Engineer: How does a small protein grip a surface where oily side chains lie among charged ones, across both helices and strands? Our target is the C-terminal domain-containing, Rad51-like DNA recombination and repair protein from Chloroflexota.

Target sequence: MNILPALKTGKIIVTFGPHTILPALLAELALRGPLTVLDGGNRFPAYRIVQEIRRRSVDVTRISEQLFLRRAFTAYQIVHMLESASAERHPLILLDLLSTFQDDQIQPHEADRLLSTCISHIQRLSVSAPIALYLTPYTTEEKSFLLERLCQQADELFAQPDALPPAAAQLSLF

Starting 64-residue minibinder: HRSPLKEELEEFLNAFDEYFESSGDDEVNIGSVIEYVLGKLGDKYEDFDELLEALEEEEEEEEE

Predicted structure:
């Protein structure tokens, strides 16, 4: 599965399932220029990305300098980072955006409100930059609507055949 | 039993939390993290490519 041809300014890409191509994708993007990764799930695969850069370049340090990482540990930090993000032209990759929204202390209506703000800013940022969301299919029953709302924003959706995008089916997988 | 080099590298690469929090920034450059890790290894490797080559050699030796 190769999302590079679909990753264009003005397009929002949503990808599900195992992200076995993620390290190679990020290495390929880093070879082409700067990119920003927002990691909401603490799943940035730094070691594997560097291995993939090594396979493609003798200058691992220089290519790695193209990768900018932001990490969020709460849904409020996700909102803040999207609100504060400048409209840039290089790609924005969002890893596991909804992971922090699963916090039991966040009620579904609050999660919905925070997600609405995120969607507004993702749409704003997509005007100038390619955007890709890498999501896990796991959600709780009470918050499965969040995943469906994000899928509705996708201009293109990439998924394994059995992974998407019905939130109820995804809950049964885990 | 895991090789000492692989454990050390994984520990340092997983220390993104330490580096990220100590920098005070909400955005970090991965090249800067690599330089931080190399500094922690005490100049044992001249650059990250040497470190990766040593790791790849160890991984090949651990294959069954």
């Amino acid at each position: 599965m190769n999302i590079l041809p679909a990753l264009k300014t003005g397009k929002i890409i949503v990808t599900f399932g195992p992200h076995t191509i993620l390290p190679a994708l990020l290495a390929e993007l880093a070879l082409r220029g700067p990119l920003t990764v927002l990691d909401g799930g603490n799943r940035f695969p730094a070691y594997r990305i560097v291995q993939e850069i090594r396979r493609r370049s003798v200058d691992v340090t220089r290519i790695s300098e193209q990768l900018f990482l932001r990490r969020a540990f709460t849904a409020y930090q996700i909102v803040h980072m999207l609100e504060s993000a400048s409209a840039e032209r290089h790609p924005l990759i969002l890893l596991d955006l909804l992971s922090t929204f699963q916090d039991d202390q966040i009620q579904p209506h609050e999660a919905d409100r925070l997600l609405s703000t995120c969607i507004s800013h993702i749409q704003r940022l997509s005007v100038s930059a390619p955007i890709a969301l890498y999501l896990t299919p796991y959600t709780t029953e009470e918050k499965s609507f969040l995943l469906e709302r994000l899928c509705q924003q996708a201009d293109e959706l990439f998924a394994q055949p059995d992974a998407l995008p019905p939130a109820a089916a995804q809950l049964s997988l885990f | 039993h895991r090789s000492p080099l692989k454990e050390e590298l994984e520990e340092f690469l997983n220390a993104f939390d330490e580096y990220f929090e100590s920098s005070g920034d909400d955005e970090v450059n991965i090249g800067s993290v690599i330089e931080y890790v190399l500094g922690k290894l005490g100049d044992k490797y001249e650059d990250f490519d040497e470190l990766l080559e040593a790791l790849e050699e160890e991984e090949e030796e651990e294959e069954e």

Analyst: Every structure and binding effect here is computed, and none is measured. Each step makes paired swaps in the binder, against the current lead, and they carry forward only if the variant ranks higher.

Engineer: What about D26S and F48L? Loop residue D26 pairs with target R70 and touches M81; F48, in helix 3, meets target V50 and V60.

Analyst: Predicted binding is unchanged. S26 only grazes target L69, and L48 keeps V60, so the salt bridge and ring both seem dispensable.

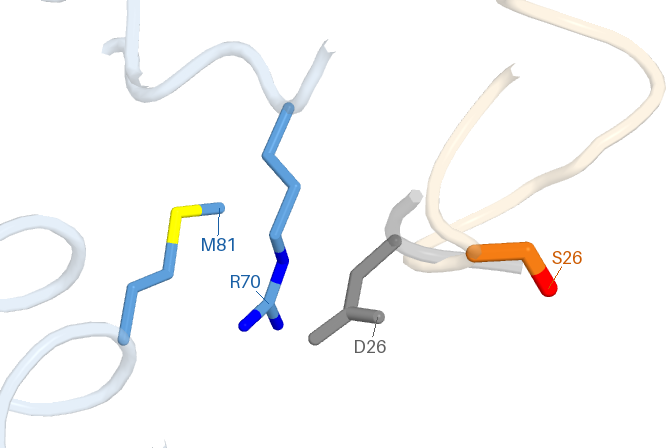
D26S near target R70 and M81, with the old side chain gray, the new one orange and target residues blue. Dashes in these pictures mark polar contacts in a single prediction; the discussion ignores those that don't recur across predictions.

Engineer: And E27I with L52F? E27 lies against target F68 and R70, and L52 against V50, R54 and V60.

Analyst: The ranking holds steady. I27 keeps the same partners, while F52 trades target V60 for Y47, perhaps an even exchange.

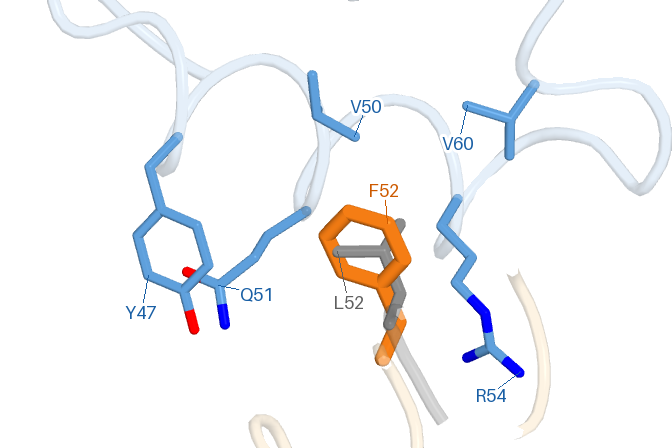
L52F beside target Y47, V50, Q51, R54 and V60.

Engineer: L5I and E50D alter helix 1 and helix 3 residues with no lasting target contact.

Analyst: Predicted binding stays level. Neither replacement engages the target, which probably explains it.

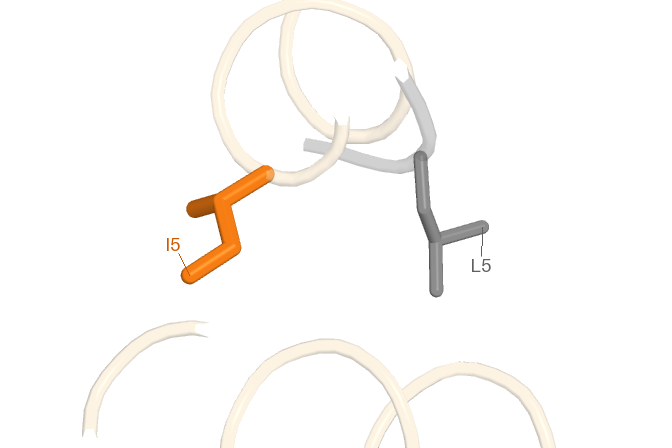
L5I, with the old binder overlaid on the new pose and no target residue close enough to draw.

Engineer: What of E56D and E59K, in helix 3? E56 brushes target R54, and E59 skims Y47 and Q51.

Analyst: The variant ranks about the same. D56 forms a salt bridge with target R54, while K59 loses touch. Exposed ion pairs may add little because water competes for them.

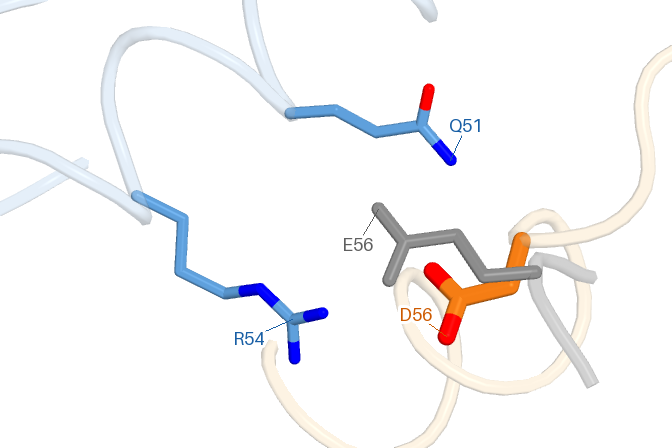
E56D near target Q51 and R54, with the old binder overlaid on the new pose.

Engineer: Now I34L and F48I. I34, in helix 2, lightly meets target V50, T61 and S64; F48 rests on V50 and V60.

Analyst: Predicted binding is improved, making this the current lead. L34 settles against target V50, while I48 just grazes V60 and T61. Leucine's shape may suit that hydrophobic spot, though neither swap is tested alone.

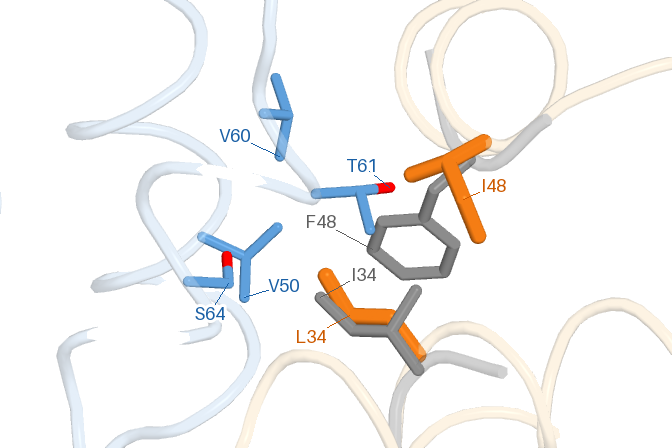
I34L and F48I among target V50, V60, T61 and S64.

Engineer: How about D49S and E59A? D49 pairs with target R54, and E59 now hydrogen-bonds to Y47 and pairs with R48.

Analyst: There is no real predicted change. S49 loses contact, A59 rests on target Y47, and binder E53 loses its R54 bridge too. These charge pairs appear expendable.

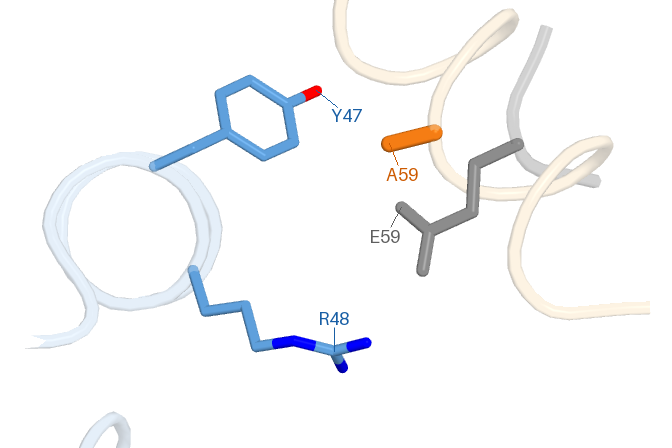
E59A beside target Y47 and R48.

Engineer: In helix 1, L9V and D17I replace a contact with target Y47 and a salt bridge to R71.

Analyst: It ranks level with the current lead. V9 hardly reaches target Y47 and I17 has no steady partner, suggesting neither original contact is essential.

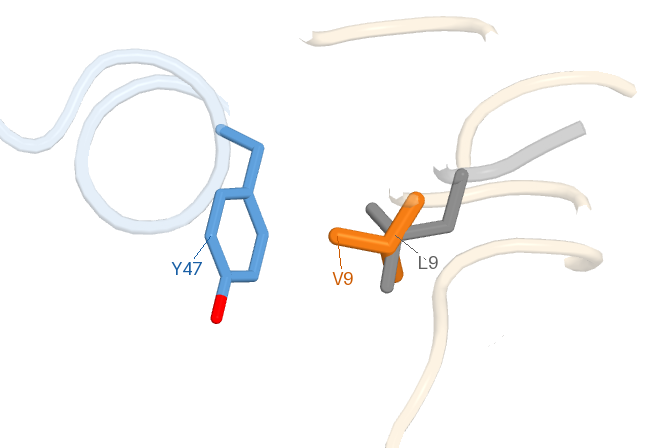
L9V next to target Y47.

Engineer: What about N29L and L34D? Loop residue N29 hydrogen-bonds to target E65's backbone and touches E65 and F68; L34 covers V50.

Analyst: Predicted binding is sharply reduced, and no reliable bound arrangement emerges. Burying aspartate against valine is plausibly costly, but leucine also lacks N29's hydrogen-bonding group, so either could be responsible.

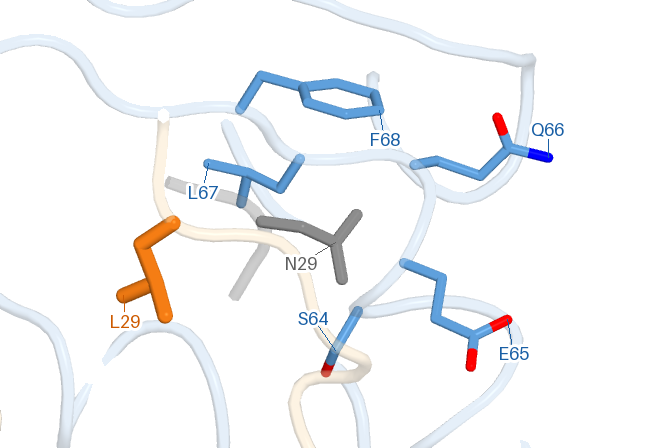
N29L overlaid on the earlier design's pose, near target S64, E65, Q66, L67 and F68.

Engineer: Then I48L and E59Y? I48 skims target V60 and T61, and E59 bonds with Y47 and R48.

Analyst: The rank barely moves. L48 contacts target V60; Y59 lies against Y47 and R48, hydrogen-bonding to the latter. Both positions seem permissive.

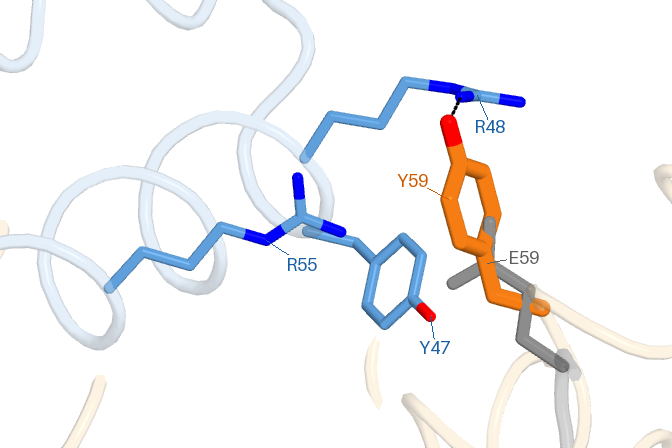
E59Y with target Y47, R48 and R55.

Engineer: Consider F20Y and E35D. F20, in helix 1, spans target L69, R70 and R71, while E35 brushes T61.

Analyst: Predicted binding is unchanged. Y20 gains a hydrogen bond to target R71's backbone but leaves L69, possibly a balanced trade. D35 still brushes T61.

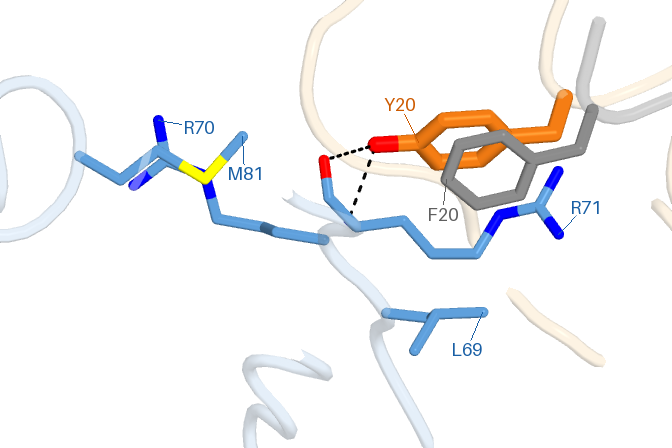
F20Y near target L69, R70, R71 and M81.

Engineer: And F20G with E53A? That removes the same ring, plus a salt bridge to target R54.

Analyst: Again the ranking is similar. G20 has no steady contact, A53 scarcely reaches target R54, and binder F16 leaves target F44. Apparently the ring contributes little overall.

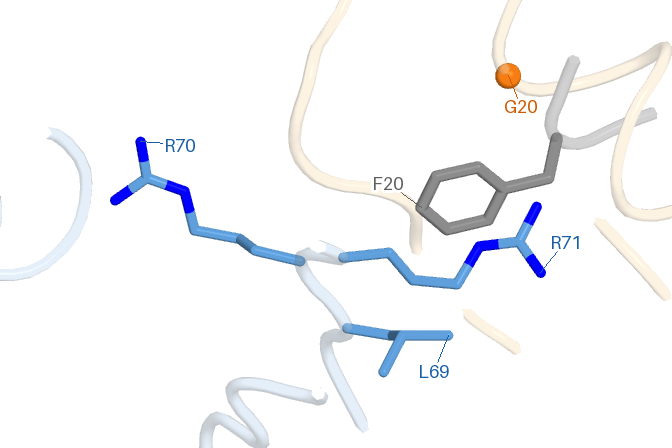
F20G beside target L69, R70 and R71.

Engineer: What about F20I and I30V? F20 covers target L69 through R71. I30, starting helix 2, contacts F44, S64, L67 and L69, and bonds backbone to backbone with L67.

Analyst: This ranks higher and becomes the current lead. I20 touches target L69 and R71, while V30 keeps everything except L69. Binder V28 now meets L69, and binder D25 gains a backbone hydrogen bond to R70 as D26 loses its bridge. The smaller pair may let the loop seat better.

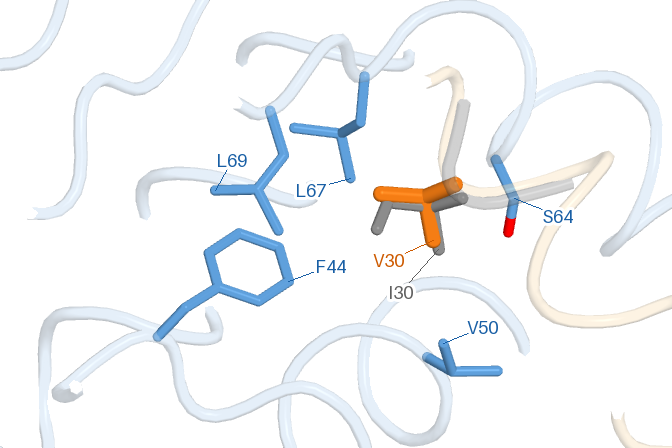
I30V among target F44, V50, S64, L67 and L69.

Engineer: In that loop, D25Y and V28I? D25 has its backbone bond to target R70; V28 touches L69 and bonds to its backbone.

Analyst: Predicted binding is reduced. Yet those interactions persist, and Y25 adds contact with target M81 and a hydrogen bond to Q77. The contacts don't explain the drop.

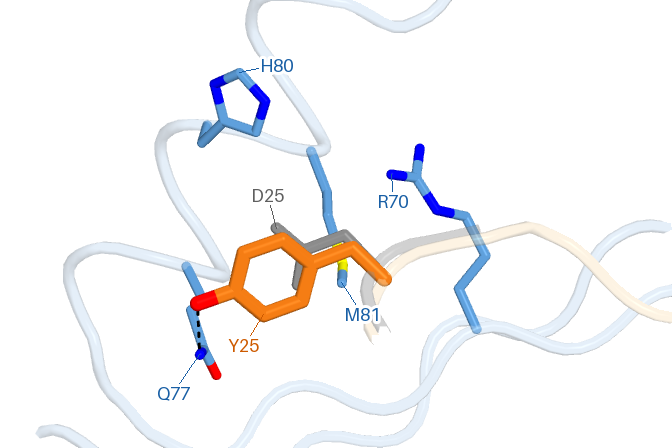
D25Y near target R70, Q77, H80 and M81.

Engineer: How do E27R and D43E fare? E27 hydrogen-bonds to target T36 and lies on F68 and R70; loop residue D43 has no steady partner.

Analyst: They leave the rank about where it is. R27 keeps those partners and pairs with target E88, while E43 stays free. Binder V30 gains a backbone bond to S64, but V28 loses its L69 packing and N29 its E65 bond, perhaps cancelling the gains.

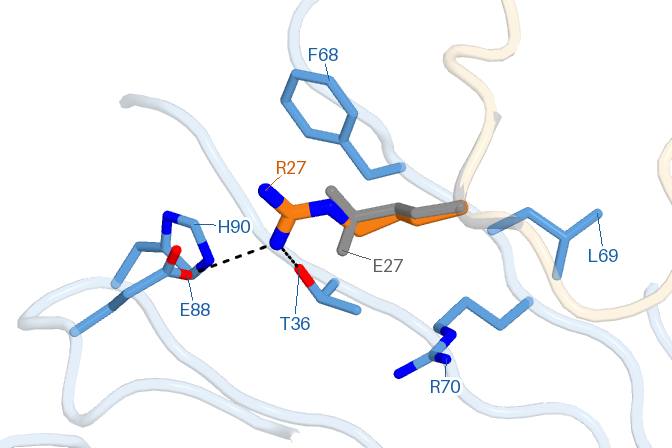
E27R with target T36, F68, L69, R70, E88 and H90.

Engineer: Take F16V and D25V. F16, in helix 1, sits against target F44, A46 and L69, and D25 bonds to R70.

Analyst: The variant ranks lower. V16 shifts to target L69 and R71, V25 loses contact, and binder I20 and V28 lose packing, despite new contacts from binder L13 and D26. Valine may be too small to replace the ring, though both lower-ranking D25 variants also lose that aspartate.

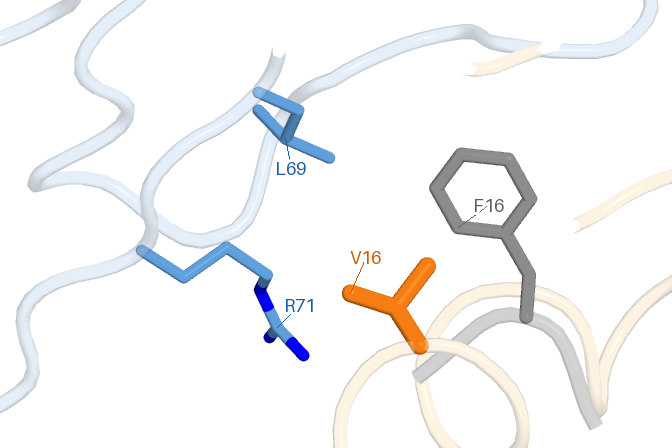
F16V near target L69 and R71, with the old binder overlaid on the new pose.

Engineer: What about E53M and E59F? E53 only skims target R54; E59 bonds with Y47, Q51 and R48.

Analyst: Predicted binding holds level. M53 still skims target R54, and F59 leans on R48. Binder L52 and E56 gain contacts with target Q51 and R55, respectively, so helix 3 seems adaptable.

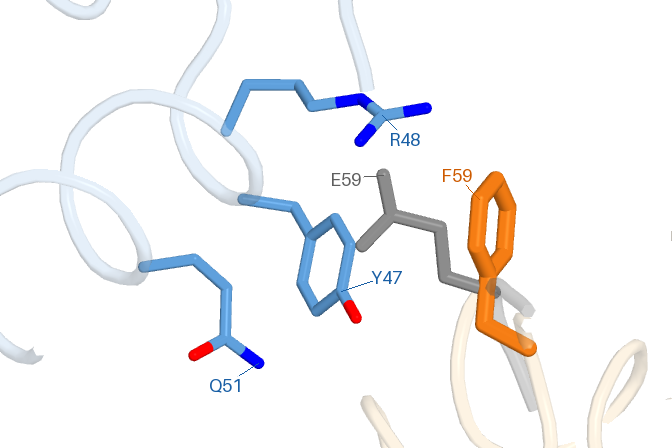
E59F beside target Y47, R48 and Q51.

Engineer: And E8L with E27R? E8, in helix 1, has no steady target contact; E27 meets target T36, F68 and R70.

Analyst: Predicted binding is improved, giving a new current lead. R27 again pairs with target E88, with similar shifts in the loop, and binder E35 no longer crowds the like-charged target E65. L8 stays clear of the target. Since E27R with D43E brings no gain, the E88 bridge alone can't explain this; leucine might stabilize helix 1.

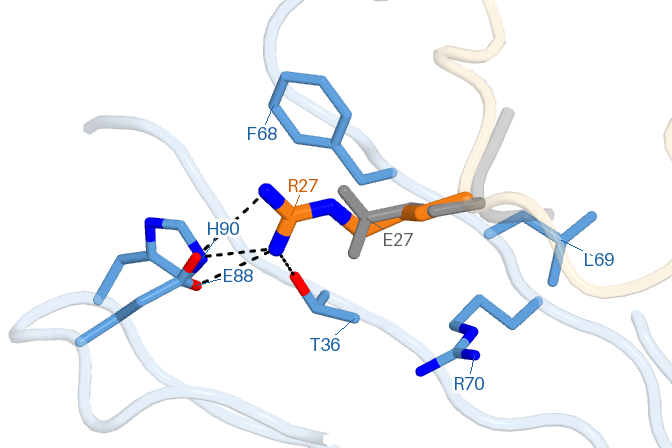
E27R among target T36, F68, L69, R70, E88 and H90.

Engineer: Which design comes out best?

Analyst: That one, carrying E8L, F20I, E27R, I30V, I34L and F48I. It ranks far higher than the start, with a confidently predicted interface.

Final sequence: HRSPLKELLEEFLNAFDEYIESSGDDRVNVGSVLEYVLGKLGDKYEDIDELLEALEEEEEEEEE

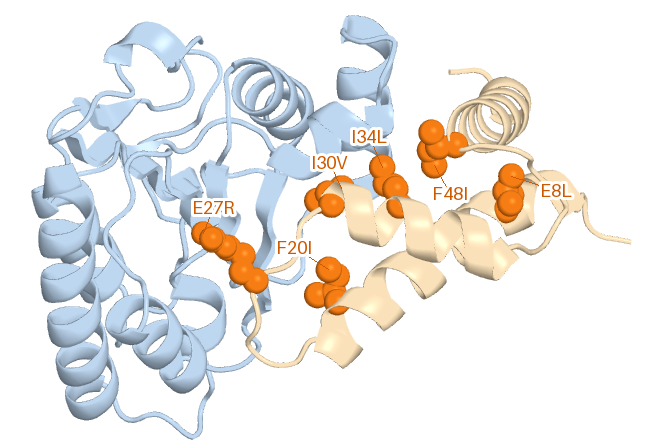
The final complex, with the target pale blue, the binder pale orange and side chains that differ from the start as orange spheres.

Engineer: So what does this target want?

Analyst: The predictions favor backbone pairing from binder V28, V30 and G31 to target L69, L67 and S64, surrounded by fitted hydrophobic side chains. That means binder F16 over target F44 and A46, compact I20 and V30 along the strand, and L34 and L52 on target V50. Binder R27 suits target E88, while the acids at 17, 49, 53 and 59 appear replaceable.

The predictions argue against charge at binder 34 together with loss of N29, and against replacing D25 while enlarging V28 or shrinking F16. Because the swaps come in pairs, those warnings apply most firmly to the combinations.